# Designing a minibinder against flagellar FliJ

The target is the flagellar protein FliJ from Eubacteriales.

Target sequence: MELKQTKPIHLRCPKSGYDFSYNTNHIEEEIDKLKCEITSIRNQITQHKIQYTKTYHDEWYRRAQAALTSKNAQLQQLKKARKATAVEIQLQTNIIFKQLVEQKLGKEETLKLIKEAEEQMIYYNWDMATQKFTRFEGA

Starting binder: MKEILKKLREIEVKLLKNLGKISGDKYEFFKKKFEEAGDNPKEIYIILEDVFNTIDQILNESDDDYDEIFDEVMSLRMELFELEDEVFN

This is the structural model for those sequences.
């Protein structure tokens, strides 16, 4: 059976610059599919080593290892794309949340709450080690 | 010490260092395997391939960002590819 080679999966995200642009369900399906392909190649390599215990280092094996390397690189690209998409979803979720608050409280009260939240940022610092905002203790 | 063995041992040291960052259990397991191989270039090469595959599996199953480890491991894998003919021919 010939080992199928496939193109790298590249879908560009316009805001993060990573190669992708789609919803989270699509990304997870592609990640799962790629993990299955990697597992399949790994299993074929194992069976090849069992069948040719002393001579398995042949042209098929070299091509299988190259395919495995390419698939692992594609998987890491997809994980970066998933992370960037999650950020975009969070940003859009915050926009929708503000719109829902405005629908319930009106524009004036919503703006007041937004300004209060922005003012509370003076109590937070960006921690480079954890890459998170942390609140000052006490005062 | 032969040139090919030296190159394989250099890859081994760097690869084990990266493996140790993500799995102490696998580090100890493969460290013992390399010791058992002695100065046999073919056995060292085969163990190196097993370590690469183990690292790939760990990284694929993790949600953590291991970009630096992945990049170094990819470079080491290409170095190993260049040695294959010399080791087996």
């Amino acid at each position: 059976m010939e080992l199928k080679q496939t193109k790298p999966i590249h879908l560009r995200c316009p805001k993060s610059g990573y190669d992708f642009s789609y919803n989270t369900n699509h990304i997870e399906e592609e990640i799962d599919k790629l993990k299955c392909e990697i597992t399949s190649i790994r299993n074929q390599i194992t069976q090849h080593k069992i069948q040719y215990t002393k001579t398995y280092h042949d042209e098929w094996y070299r091509r299988a290892q190259a395919a495995l390397t390419s698939k692992n690189a594609q998987l890491q690209q997809l994980k970066k794309a998933r992370k960037a998409t999650a950020v975009e979803i969070q940003l859009q979720t915050n926009i929708i949340f503000k719109q829902l608050v405005e629908q319930k409280l009106g524009k004036e009260e919503t703006l007041k709450l937004i300004k209060e939240a922005e003012e509370q940022m003076i109590y937070y610092n960006w921690d480079m080690a954890t890459q998170k905002f942390t609140r000052f203790e006490g005062a | 010490m032969k040139e090919i063995l030296k190159k394989l041992r250099e890859i081994e040291v760097k690869l084990l260092k990266n493996l140790g960052k993500i799995s102490g259990d696998k580090y100890e397991f493969f460290k013992k395997k390399f010791e058992e191989a002695g100065d046999n270039p073919k056995e060292i090469y085969i163990i190196l391939e097993d370590v690469f595959n183990t690292i790939d599996q760990i990284l694929n199953e993790s949600d953590d960002d291991y970009d630096e480890i992945f990049d170094e491991v990819m470079s080491l894998r290409m170095e190993l590819f260049e040695l294959e003919d010399e080791v087996f021919n």

All structures and binding changes here are a computational model's predictions, not measurements.

## Around the target's His57 and Tyr61

The first variant is Glu49→Arg + Glu84→Ile. The binder's Glu49, on helix 3, hydrogen-bonds to the target's His57 and Tyr61, while its Glu84, on helix 4, lies against His57 and forms a salt bridge with Arg62. In simulations of the complex, this variant is predicted to bind less favorably than the starting design, which remains the running best. The model cannot place it reliably. Losing acidic partners for this patch is a plausible cause, though the two substitutions cannot be separated.

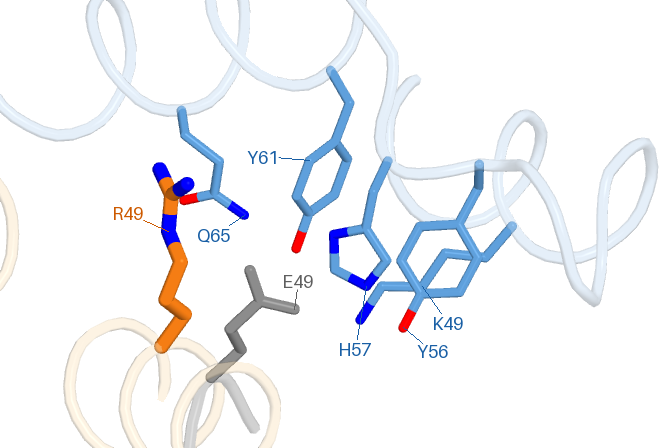
Glu49→Arg near the target's Lys49, Tyr56, His57, Tyr61 and Gln65, with the old side chain gray, the new one orange and target residues blue. In every panel, a dashed line is a polar contact in that particular model; the text counts only contacts that most of the models share.

Lys6→Arg changes a helix 1 residue with no stable target contact. With the running best as the baseline, predicted affinity stays about level. The substitution is conservative, but the variant's pose is uncertain, so the tie says little. Lys6 stays.

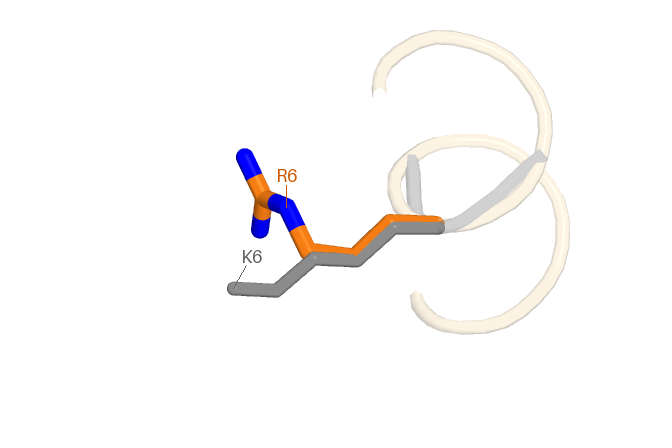
Lys6→Arg, laid onto the earlier design's pose, with no target residue close enough to draw.

## Along the target's helix from Thr69 to Lys83

In Leu59→Asp + Asp85→Gln, the binder's Leu59 starts with a backbone hydrogen bond to the target's Lys79, and Asp85 has no lasting contact. Once the pair is introduced, the modelled interaction persists essentially unaltered. Asp59 gains a salt bridge to Lys79 and a hydrogen bond to Gln76, but the neighboring Asn60 loses the target's Asn72, Leu75 and Lys79. Gln85 stays unengaged. Gains and losses seem to cancel, and neither substitution is kept.

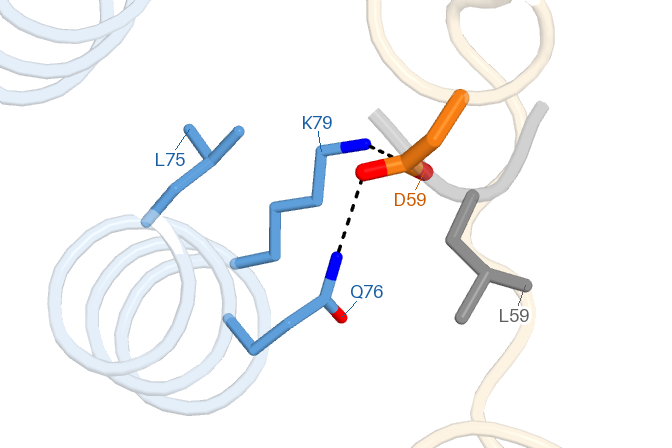
Leu59→Asp beside the target's Leu75, Gln76 and Lys79.

Asp65→Arg + Phe81→Tyr alters a binder loop residue that pairs with the target's Lys83 and a helix 4 ring that only grazes Ala66 and Thr69. By the model's reckoning, the variant is about as good a binder as the running best. Tyr81 hydrogen-bonds to Thr69, while Arg65 finds no partner and the binder's Asp67 loses its salt bridge to Lys80. The new bond may offset the lost charge pairs. Neither substitution carries forward.

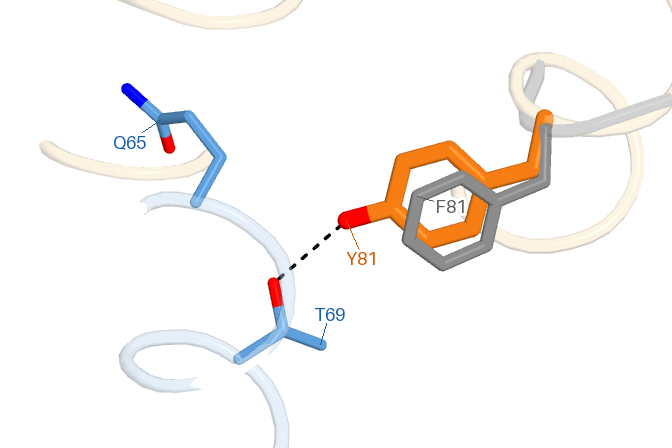
Phe81→Tyr near the target's Gln65 and Thr69, with the old binder laid onto the new pose.

## The patch formed by His57, Tyr61 and Arg62

Tyr45→Leu + Glu49→Arg changes the binder's Tyr45, which brushes the target's His57, along with the glutamate bonded to His57 and Tyr61. Compared with the running best, the pair is predicted to reduce affinity, and it is dropped. No dependable pose emerges. Arg49 has now appeared in two variants predicted to be weaker, which suggests that a long cation fits poorly near the target's Lys49, although it is never tested alone.

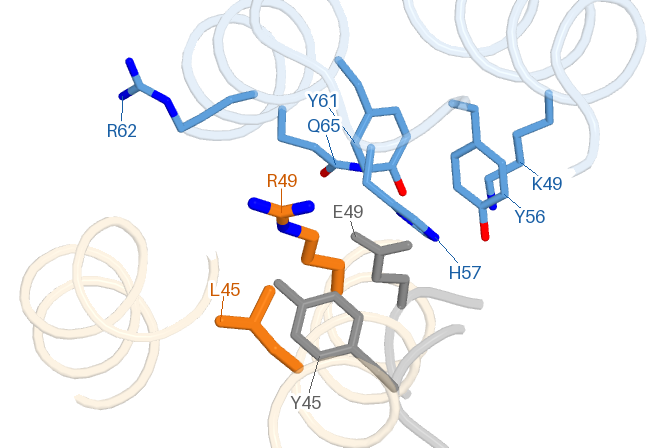
Glu49→Arg + Tyr45→Leu near the target's Lys49, Tyr56, His57, Tyr61, Arg62 and Gln65.

Phe29→Glu + Glu49→Asp replaces a helix 2 residue that does not engage the target and shortens that same glutamate. In simulations, this variant is predicted to bind more favorably, and it becomes the running best. Asp49 keeps the hydrogen bond to the target's Tyr61 but gives up His57. The binder's Arg77 gains a bond to Gln65 and stops nestling against Thr69, and Glu29 makes no steady contact. A shorter acid may let the helices seat better, but the contacts do not clearly explain the gain, and neither substitution can claim it alone.

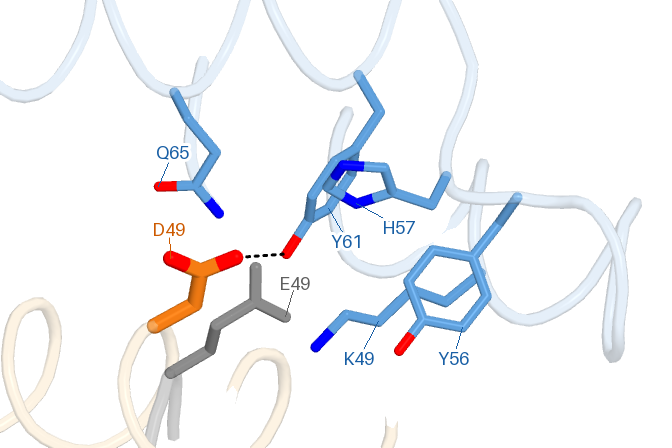
Glu49→Asp near the target's Lys49, Tyr56, His57, Tyr61 and Gln65.

Glu84→Leu replaces a binder side chain that now hydrogen-bonds to the target's His57 and rests against both His57 and Arg62. Against the running best, it lowers predicted affinity, and the complex has no trustworthy pose. Leucine offers bulk without a hydrogen-bond acceptor or a charge, so this site probably needs the carboxylate's chemistry. Glu84 is retained.

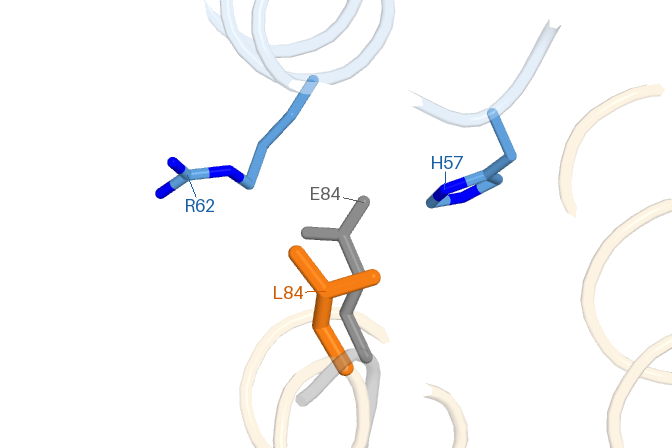
Glu84→Leu beside the target's His57 and Arg62.

Phe88→Tyr adds a hydroxyl to the ring near the binder's C-terminus that leans on the target's His57. With it in place, the computed interaction is about as strong as before. Tyr88 makes the same contact, so the ring is probably what counts. Phe88 stays.

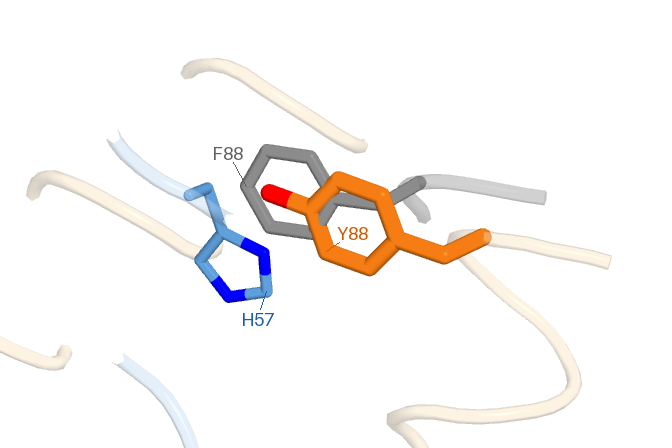
Phe88→Tyr beside the target's His57.

Ser75→Ala affects a helix 4 position with no persistent target contact. The model rates this variant about as good a binder as the running best. Alanine makes no contact either, and its greater helix propensity brings no evident benefit. It is not adopted.

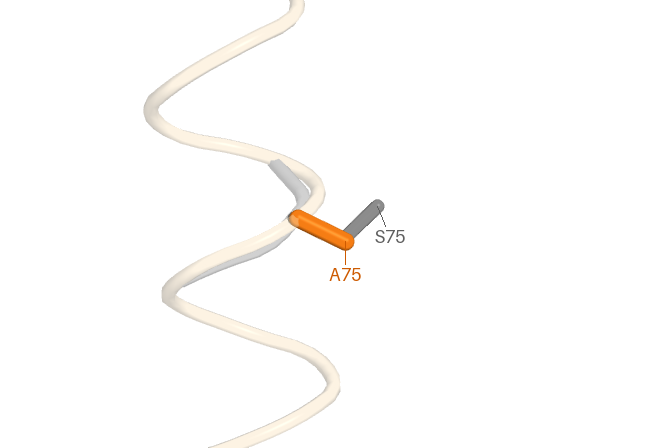
Ser75→Ala, with no target residue near enough to be shown.

## The center of the interface, around Asn72

Asp56→Phe replaces a helix 3 acid that hydrogen-bonds to the target's Asn72 and sits against it. Compared with the running best, it is predicted to enhance affinity greatly, and it is carried forward. Phe56 lies against Asn72 without the hydrogen bond. The binder's Phe70 now also reaches Asn72, and Phe81 meets Gln65. Asp67 trades its salt bridge with Lys80 for a hydrogen bond to Gln76, while Arg77 loses its bond to Thr69.

The likely explanation is that a broad ring covers this surface better and avoids the cost of stripping water from a carboxylate. A polar target residue does not always need a polar partner.

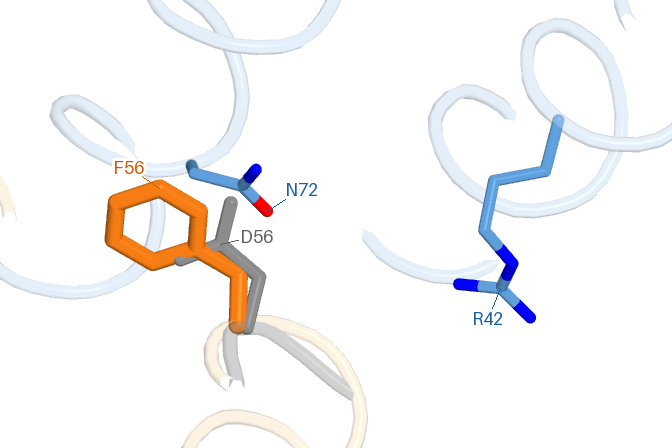
Asp56→Phe with the target's Arg42 and Asn72.

Ile46→Gln + Arg77→Tyr changes the binder's hydrophobic contact with the target's Tyr56 and its hydrogen bond to Gln65. In simulations, this variant is expected to bind far less favorably than the running best, and it is discarded. The model finds no convincing arrangement for the complex. A rigid tyrosine may be unable to stand in for the flexible arginine, or glutamine may sit badly against Tyr56; either or both could be responsible.

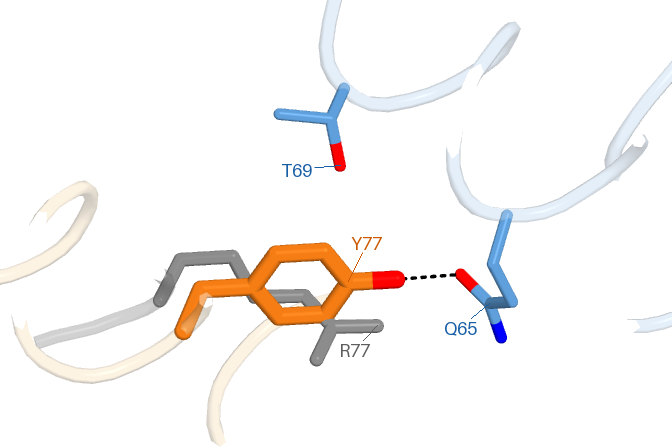
Arg77→Tyr near the target's Gln65 and Thr69.

Asp67→Asn removes the charge from a binder residue that hydrogen-bonds to the target's Gln76 and touches Lys80. Relative to the running best, predicted affinity stays near baseline. Asn67 preserves the Gln76 bond, though the Lys80 contact goes, as does the backbone bond from the binder's Ser62 to Lys79. Hydrogen bonding appears to matter more than charge here. Asp67 remains.

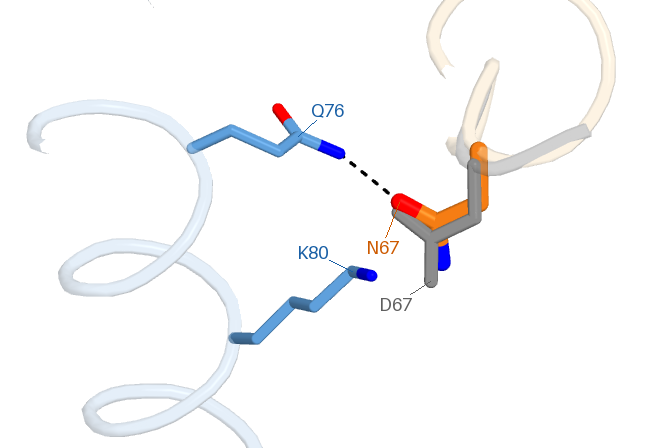
Asp67→Asn beside the target's Gln76 and Lys80.

## The target's Tyr56–His57 loop and Arg62

In Met78→Gln + Glu84→Gln, the binder's Met78 is only in glancing contact with the target's Thr69, whereas Glu84 has a hydrogen bond to His57 and a salt bridge to Arg62. Once both are replaced, the predicted interaction weakens, so the pair is set aside. Gln84 still touches His57 and Arg62 but makes neither bond, and Gln78 has no steady partner.

Elsewhere, the binder's Phe70 leaves Asn72 and Asp67 switches from Gln76 to Lys80, while Asn60 bonds to Gln76 and Arg77 to Thr69. Glutamine has nearly glutamate's shape, so the missing charge is a reasonable suspect, though the change at 78 may contribute.

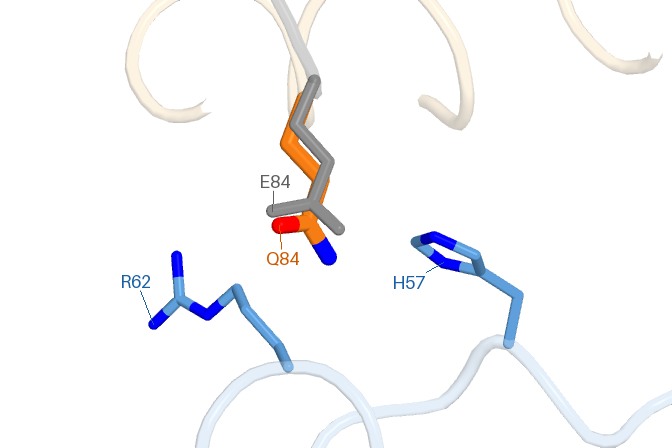
Glu84→Gln beside the target's His57 and Arg62.

Ile46→Ser puts a small polar residue where the binder's isoleucine rests on the target's Tyr56. By the model's reckoning, this variant is a stronger binder, and it becomes the running best. Ser46 hydrogen-bonds to Tyr56, and the binder's Tyr45 settles against His57, while Glu84 keeps its bond to His57 but no longer presses on it. The short side chain probably lets the target's loop come closer while supplying a polar partner, something the longer glutamine tried earlier may not have managed.

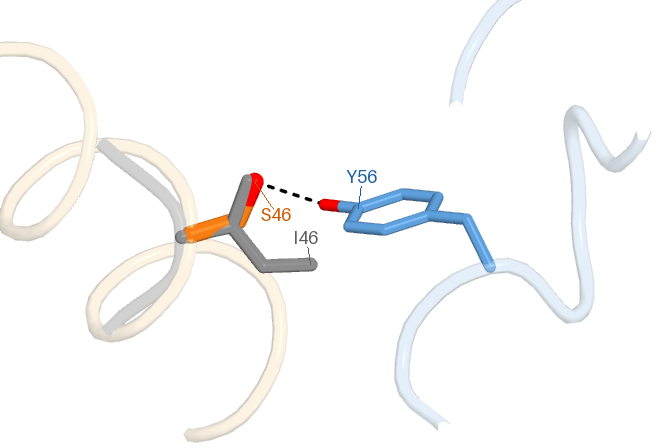
Ile46→Ser beside the target's Tyr56.

Ile4→Leu swaps isomers on helix 1, at a position without regular target contact. Compared with the running best, it is predicted to leave affinity roughly unchanged. Leu4 also stays clear of the target, which probably explains the tie, and Ile4 is kept.

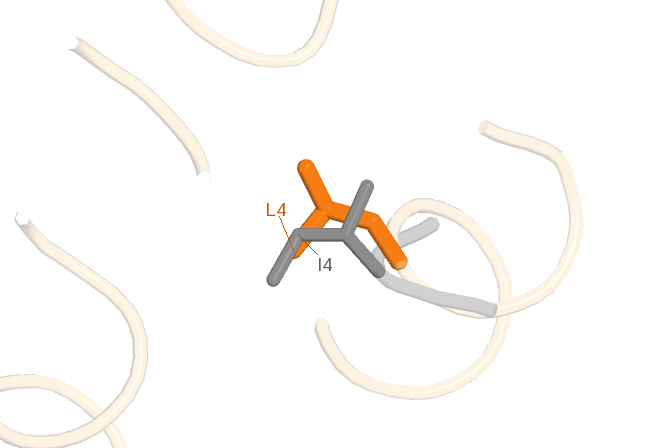
Ile4→Leu, with no target residue within drawing range.

Glu84→Pro again replaces the binder's acid that links the target's His57 and Arg62. In simulations, the variant is predicted to bind less favorably than the running best, and it is not kept. Pro84 holds neither residue. The binder's Gln57 also loses a hydrogen bond to the target's Arg42, although Phe81 picks up Ala66. Proline may distort helix 4, but what every replacement at 84 shares is the loss of the carboxylate.

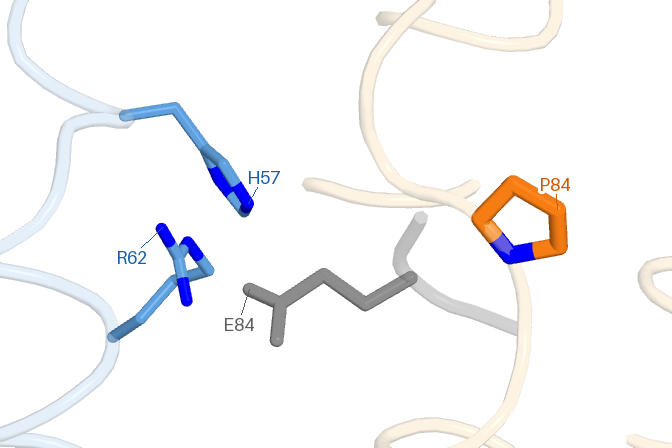
Glu84→Pro near the target's His57 and Arg62.

Phe88→Tyr returns, now in the Phe56 and Ser46 background, where the binder's phenylalanine still lies against the target's His57. Predicted affinity again stays close to that of the running best. This time Tyr88 adds a hydrogen bond to His57, but it may merely replace one with water. Phe88 is retained.

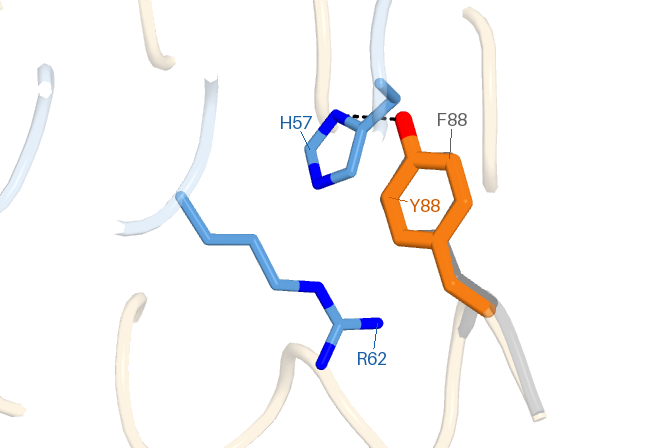
Phe88→Tyr with the target's His57 and Arg62.

Phe88→Ser takes away the ring that contacts the target's His57. With serine in place, the modelled interaction weakens, and the substitution is rejected. Ser88 has no stable contact, the binder's Glu84 loses its hydrogen bond to His57, and Asp85 loses a salt bridge to Arg62. The ring seems to steady this end of helix 4 so that the neighboring acids can engage.

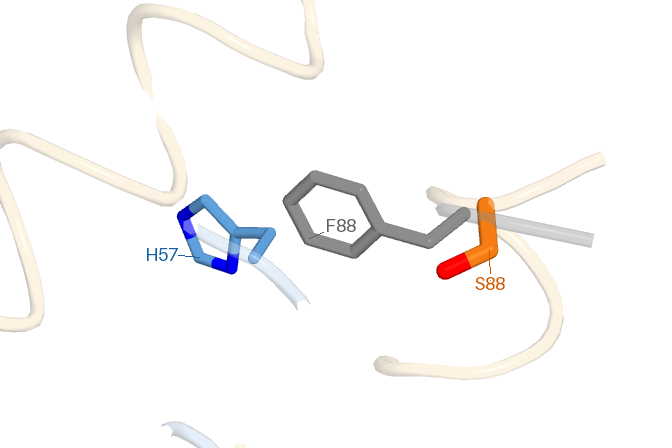
Phe88→Ser near the target's His57.

## The whole interface

The best design overall carries Phe29→Glu + Ile46→Ser + Glu49→Asp + Asp56→Phe. It is predicted to bind far better than the starting design, and its interface is modelled with confidence.

Final binder: MKEILKKLREIEVKLLKNLGKISGDKYEEFKKKFEEAGDNPKEIYSILDDVFNTIFQILNESDDDYDEIFDEVMSLRMELFELEDEVFN

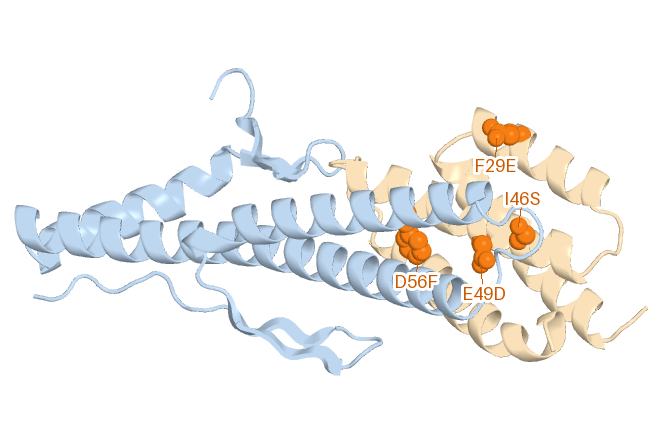
The final complex, with the target pale blue, the binder pale orange and side chains that differ from the start as orange spheres.

The predictions favor a binder whose helices 3 and 4 combine aromatic cover with well-placed polar groups. In the center, they favor phenylalanine at binder position 56, joining Phe70 over the target's Asn72; this substitution gives the largest computed gain. At the target's Tyr56–His57 loop and Tyr61, they favor serine at 46, an acid at 49 (the aspartate arrived together with Glu29) and an aromatic ring at 88, either phenylalanine or tyrosine. Glutamate at 84 ties His57 to Arg62, with Asp85 also pairing with Arg62.

The final model also has the binder's Arg77 bonded to the target's Gln65 and a hydrogen-bonding residue at 67 facing Gln76, where aspartate and asparagine serve about equally. The binder's Asp50, Gln57 and Asn60 engage the target's Lys49, Arg42 and Asn72, respectively, but were never varied.

The predictions argue against removing the acid at 84 or the ring at 88. With less certainty, since these came only in pairs, they disfavor arginine at 49 and the combination of glutamine at 46 with tyrosine at 77. Conservative changes away from the interface offer no computed gain, and neither does an added hydrogen bond or salt bridge that costs contacts nearby.